Researcher: The target is a NUDIX domain-containing protein from Microbacteriaceae.

Target sequence: MNAGPERLLVRKAVGYVVRDGRLLVFTHDDVPLETAGVQVPAGAIESSESPATAVVREVLGETGGAARIIDALGVERYDVWPSKAEVHERYFFQLEPLDDSHCGQWSAGEGDPSDGGSVQRWTCQWIPLEHAHV

Starting minibinder: MKEIRKEVEKLLKKYGGDYAVIVHEEDGIYTAHVFRKDKLSKDNKIVQSNDEKEIIEKIKEVLEEMR

Here is the predicted structure of the unmutated complex.
């Protein structure tokens, strides 16, 4: 099919939370860092939600840490066809933590998944920005 | 991701110490944010791909353009 199917636009927000030259990342507790790499807060933007509101919500939900936006870093579209008939539009932000309550390393995750999924745990930590290609 | 880490480290050593790259994956899509070390929001580029070799090549192209 030359035209392919119409794509559903899926909007997503991505948050780079930065403090003192370090980036907030997390890893799933049962997957080696060398295999999976690190993750940053991210998720789907809800239908009546701004990208800015979504990224703050995702940071809080995924790490337990409240943060505020410092800057918008860009918007990127990626067509995931033929995997799905979707275009993912990602809004990237730089944030900073609102307080110092989440220093060092801590556990976060979903303790009571309302969608019937497994309990998920991950470890949050700060890594130097200049080494964030791990 | 292991190969991406290794190749990006080589590229960063080759192009000097002014730049860094954040690399992460979500939904089968690799994202790389290439930036100057002291300014995440200035002189930056974001590239994406679902293929490990392609994201490495895009990072290389961006680093060559930005220097």
């Amino acid at each position: 099919m030359n035209a392919g199917p119409e794509r559903l636009l899926v909007r997503k927000a991505v948050g780079y939370v930065v403090r003192d030259g370090r980036l907030l990342v997390f890893t799933h507790d049962d997957v080696p860092l060398e295999t999976a790499g690190v993750q940053v807060p991210a998720g789907a933007i809800e239908s009546s939600e701004s990208p800015a509101t979504a990224v703050v919500r995702e940071v809080l939900g995924e790490t337990g840490g409240a943060a505020r936006i410092i800057d918008a870093l860009g918007v990127e579209r990626y067509d995931v066809w033929p995997s799905k008939a979707e275009v993912h539009e990602r809004y990237f932000f730089q944030l900073e933590p609102l307080d110092d309550s989440h220093c060092g390393q801590w556990s976060a995750g979903e303790g009571d998944p309302s969608d019937g999924g497994s309990v998920q745990r991950w470890t949050c930590q700060w890594i130097p920005l200049e080494h964030a290609h791990v | 991701m292991k190969e991406i880490r290794k190749e990006v480290e080589k590229l960063l050593k080759k192009y000097g110490g002014d730049y860094a790259v954040i690399v992460h994956e979500e939904d089968g899509i690799y994202t790389a944010h290439v930036f100057r070390k002291d300014k995440l929001s200035k002189d930056n580029k974001i590239v994406q791909s679902n293929d490990e070799k392609e994201i490495i090549e895009k990072i290389k192209e961006v680093l060559e353009e930005m220097r």

Modeller: Every structure and outcome here is a computed prediction, and no binding has been measured.

Researcher: What does M1R+N50Q do to the binder?

Modeller: The prediction stays about level, so the starting design remains the parent sequence. M1 only grazes the target, whereas R1 hydrogen-bonds to the backbone of target V134. Q50 keeps the backbone bond to target Y78 and adds a bond to target S83, but binder I29 leaves target V80.

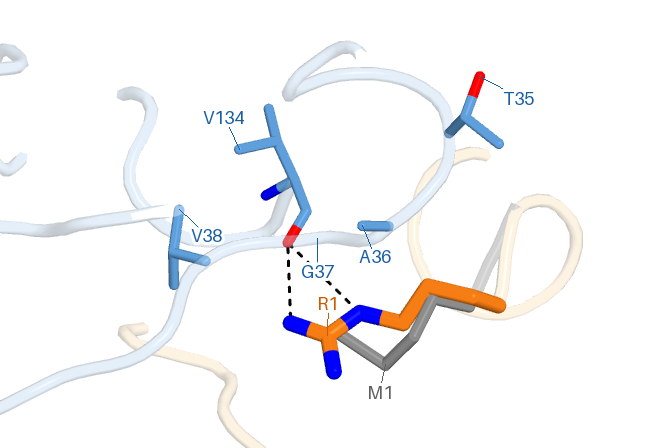
M1R beside target T35, A36, G37 and V134, with the old side chain gray, the new one orange and target residues blue. In every panel, a dashed line is a polar contact in that particular model; some don't hold up in repeat predictions, and the text doesn't count them.

Researcher: And V23E+S49T?

Modeller: Predicted binding is essentially unchanged, and the parent sequence stays. Position 23 bonds to target A132 through its backbone, which glutamate can do as well as valine, and still rests against target H133. Position 49 only skims target Y78 either way.

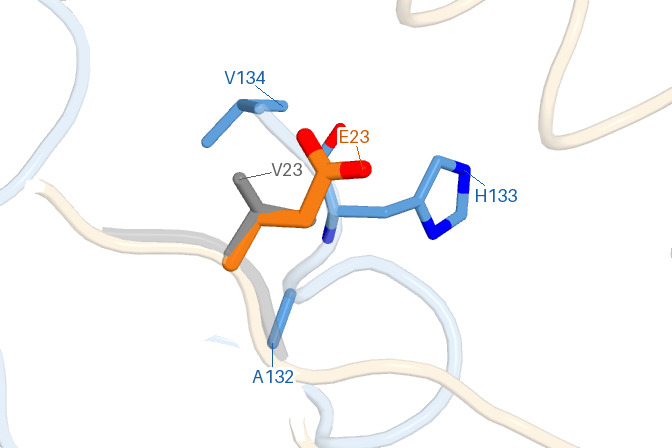
V23E with target A132, H133 and V134.

Researcher: What about F35W+I46M?

Modeller: That is a poorer predicted binder and is dropped. The larger ring at 35 trades target L129 for Y16 and L73, while binder K37 loses target E130. M46 keeps isoleucine's contacts with target E76 and F92 and adds L73 and G74. Neither substitution can be blamed alone.

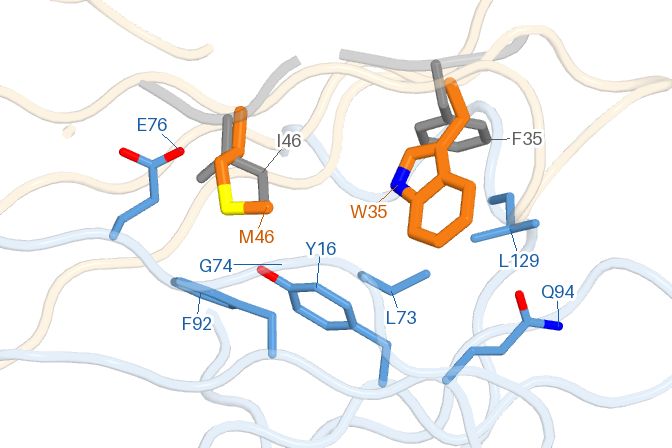
F35W+I46M among target Y16, L73, E76, F92 and L129.

Researcher: How does E9L+F35W+N50L fare?

Modeller: It comes out behind in the prediction. L9 lies against target H133 but cannot make glutamate's hydrogen bond. W35 again leaves target L129, now for Y16, V18 and L73, while L50 preserves the backbone bond to target Y78. The lost bond or the shifted ring may be responsible.

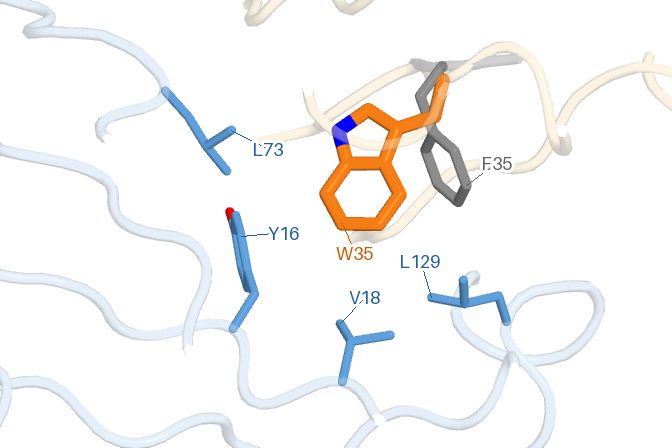
F35W with target Y16, V18, L73 and L129.

Researcher: What happens with R5N+I46G+N50L?

Modeller: This is a better predicted binder and becomes the parent sequence. N5 gives up arginine's bond to the backbone of target L33 and sits against target H133 and V134. G46 replaces side-chain packing against target E76 and F92 with a backbone hydrogen bond to E76, perhaps because glycine lets the third strand approach more closely. L50 keeps target Y78 and also covers V80 and S83. Their separate contributions are unknown.

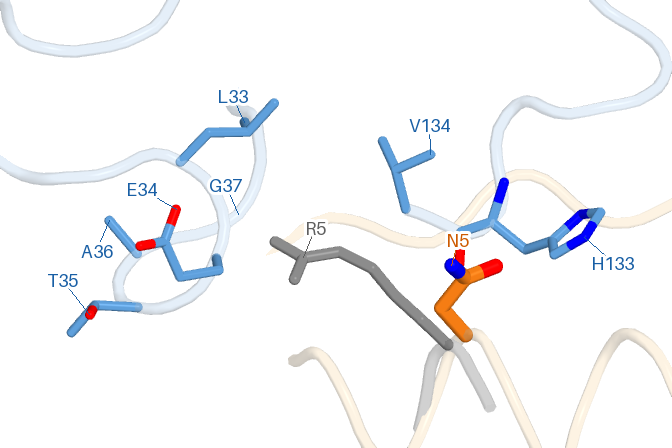
R5N near target L33, H133 and V134.

Researcher: From there, what does G46L+Q48I give?

Modeller: A far poorer predicted binder, so both are discarded. L46 restores packing against target E76 and F92 but loses the backbone bond, and binder K45 stops resting against target E76. I48 keeps glutamine's contact with target Y78 and adds E76. Nonpolar bulk beside that acidic residue may suit this strand poorly.

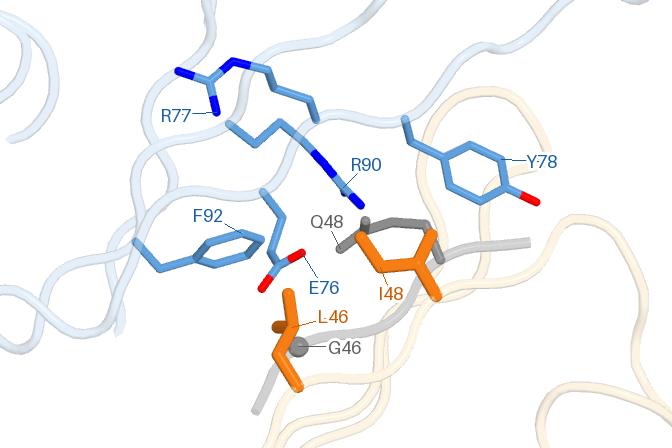
G46L+Q48I facing target E76, Y78, R90 and F92.

Researcher: And the round with S49L+L50R+K58I?

Modeller: It falls far behind in the prediction. R50 adds hydrogen bonds to target Y78 and the V80 backbone, but loses leucine's contact with target S83. Position 49 still only brushes target Y78, and I58 loses even that. Elsewhere, binder E9 loses its bond to target H133. The contacts do not clearly explain so large a drop.

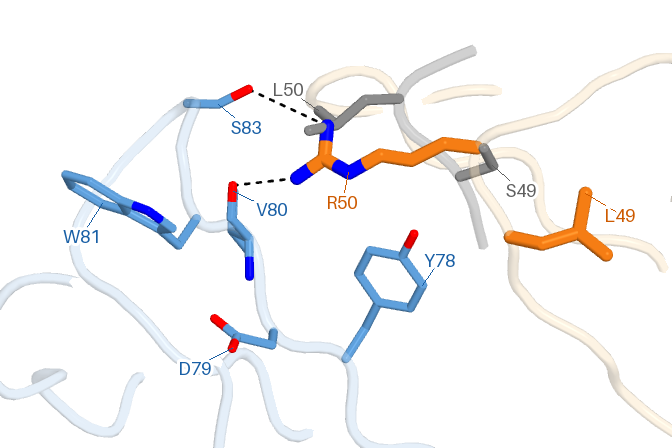
S49L+L50R near target Y78, V80 and S83.

Researcher: What comes of K2Y+E9Q+V23A?

Modeller: Together they are expected to hurt, and the parent sequence stands. Position 2 remains peripheral, and A23 retains valine's contacts with target A132 and H133. Neutral Q9 loses the hydrogen bond to target H133, suggesting that a carboxylate suits that histidine. Binder H33 also loses its bond to target Y16.

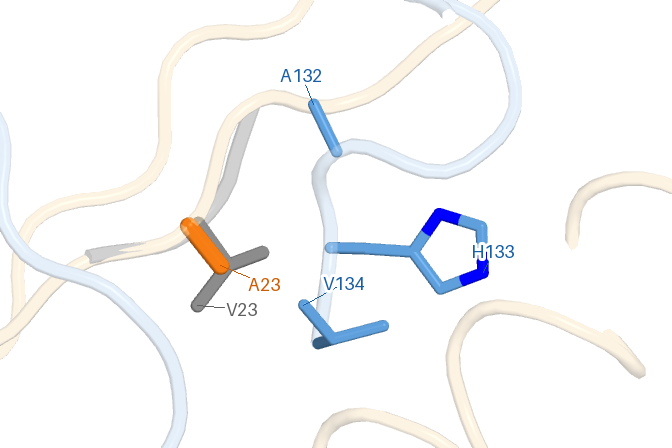
V23A alongside target A132, H133 and V134.

Researcher: How about N5E+H24F+L40P?

Modeller: The prediction is roughly a tie, so nothing carries forward. F24 cannot make histidine's hydrogen bond to target Y16, but still lies against Y16 and V40 and reaches V14. E5 loses target H133, while P40 leaves target Q94 and nearly leaves L73. Gains and losses may cancel.

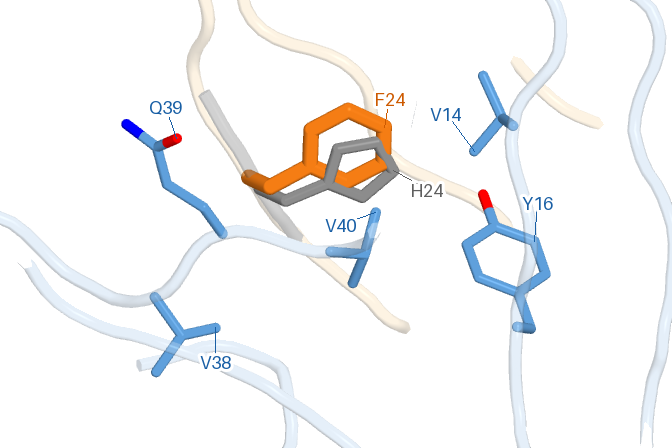
H24F with target V14, Y16 and V40.

Researcher: What does V21T+G46Q do?

Modeller: It makes a poorer predicted binder. T21 turns a glancing contact into a backbone bond with target H133. Q46 bonds to the backbone of target L73, but glycine's bond to target E76 disappears, as does binder K45's salt bridge to it. Again, a side chain at 46 may be in the way.

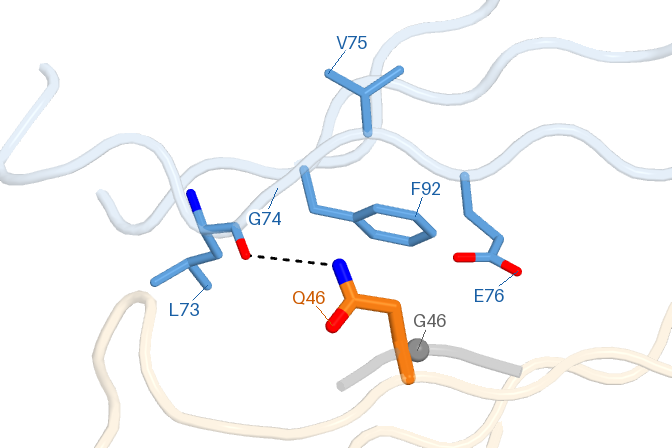
G46Q beside target L73, E76 and F92.

Researcher: And I22V+S41Y+N44F?

Modeller: These are expected to hurt greatly and are not kept. The shorter V22 no longer reaches target L129. Y41 exchanges serine's hydrogen bond to target D71 for contact with V18 and Q94. F44 loses asparagine's bond to the backbone of target L73 and finds no lasting partner. Aromatic rings may be poor replacements for these small polar loop residues.

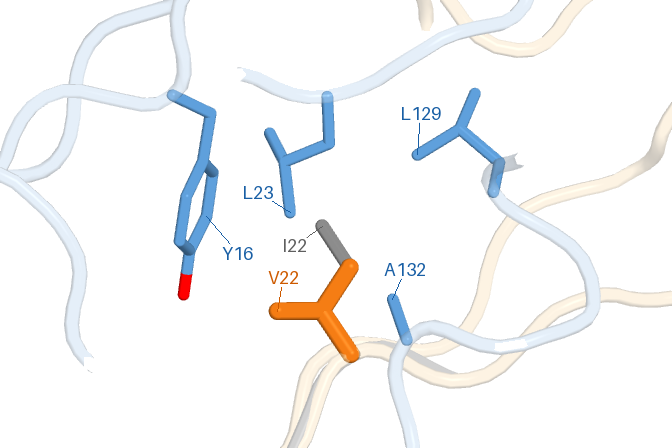
I22V among target Y16, L23, L129 and A132.

Researcher: What is the result for F35W+L40I?

Modeller: The pair comes out ahead in the prediction and joins the parent sequence. W35 keeps phenylalanine's contact with target L129, hydrogen-bonds to its backbone, and reaches target Y16 and L23. I40 retains target L73 and Q94 and adds L129, although binder I22 loses target L23 and L129. Tryptophan offers a broader ring and an NH donor. Since it left target L129 in earlier rounds, its value probably depends on its neighbours.

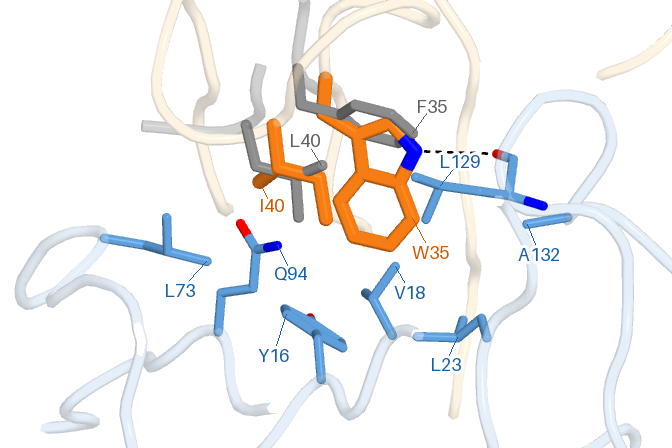
F35W+L40I with target Y16, L23, L73, Q94 and L129.

Researcher: How does E9L+E25Y compare?

Modeller: It trails the new parent sequence in the prediction. Position 25, previously marginal, gains a backbone bond to target Q39. However, L9 again forfeits the hydrogen bond to target H133, while binder L12 loses that histidine and W35 loses target L23.

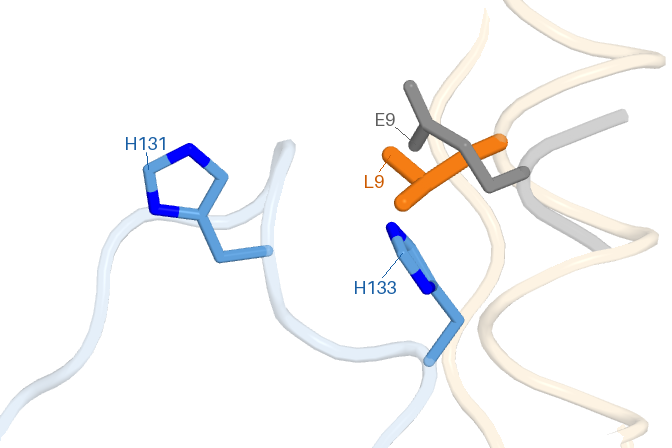
E9L near target H131 and H133.

Researcher: What about M1I+E54L?

Modeller: Predicted binding is much poorer, so neither stays. In the parent sequence, M1 forms backbone bonds with target E34 and T35 and lies along T35 to G37. I1 hardly meets that stretch, possibly because branching near the backbone hinders pairing. L54 loses glutamate's faint contact with target Y78.

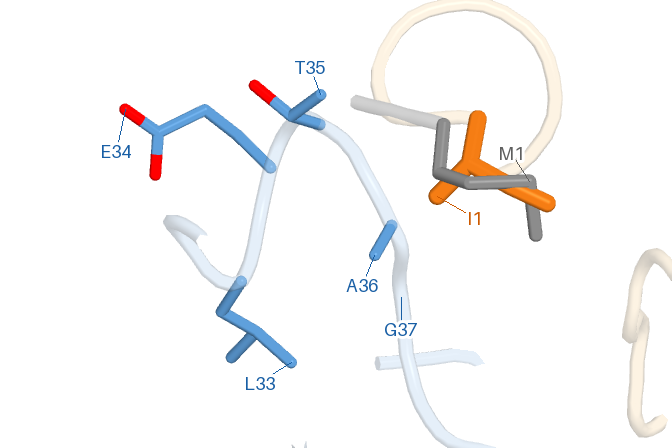
M1I along target L33 to G37.

Researcher: And K2E+I29A+K37A?

Modeller: That combination lands far behind in the prediction. E2 loses lysine's backbone bond with target E34, perhaps through charge repulsion. The alanines remove reach: position 29 loses target Y78 and V80, and position 37 loses target E130. Any of these could matter.

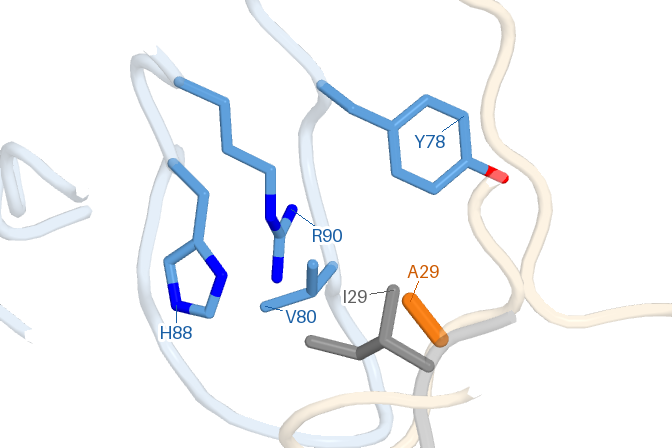
I29A near target Y78, V80, H88 and R90.

Researcher: What does H24E+D38G give?

Modeller: It is expected to help, and both substitutions are kept. E24 trades histidine's bond to target Y16 for one to the backbone of target V40, and rests against target Q39. D38 has no stable partner, whereas G38 pairs backbone to backbone with target L129, plausibly through glycine's flexibility. Binder E25 also gains a backbone bond with target A36.

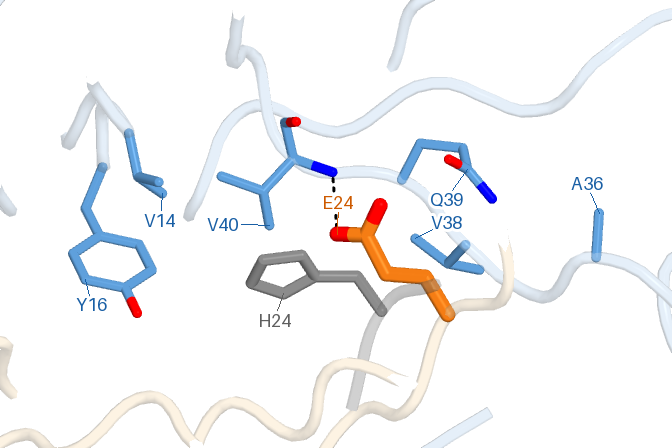
H24E with target Y16, A36, Q39 and V40.

Researcher: Which design is best overall?

Modeller: The one carrying R5N+H24E+F35W+D38G+L40I+I46G+N50L, a far better predicted binder than the start, with a confidently modelled interface.

Its sequence: MKEINKEVEKLLKKYGGDYAVIVEEEDGIYTAHVWRKGKISKDNKGVQSLDEKEIIEKIKEVLEEMR

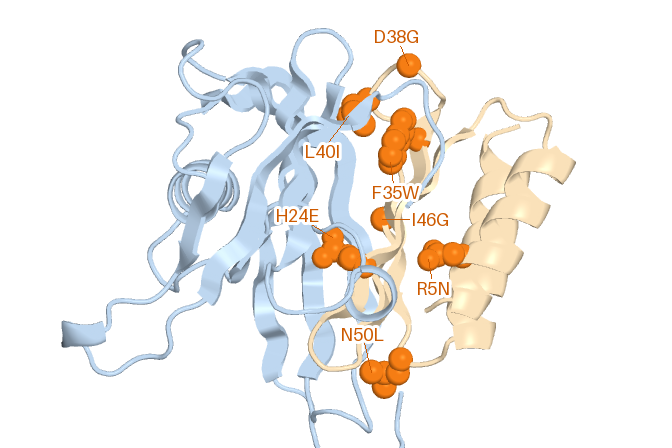
The final complex, with the target pale blue, the binder pale orange and side chains that differ from the start as orange spheres.

Researcher: What does this target want from a binder?

Modeller: The predictions favor nonpolar packing combined with backbone hydrogen bonds, though no substitution appears alone, so individual preferences are inferred. Binder W35 and I40 together cover the hydrophobic patch around target L129, I29 and L50 meet the region of target Y78 and V80, and V8 and L12 lie against target H133. Glycine appears to suit 38 and 46. Polar side chains complete the interface: binder E24 bonds to target V40, binder H33 to target Y16 and binder Q48 to target R90, while binder K42 and K45 pair with the target's acidic D71 and E76.

The predictions lean against designs that add bulk at 46, replace E9, shorten I22, I29 or K37, put aromatics at 41 and 44 or arginine at 50, or disturb the backbone pairing at the binder's N-terminus.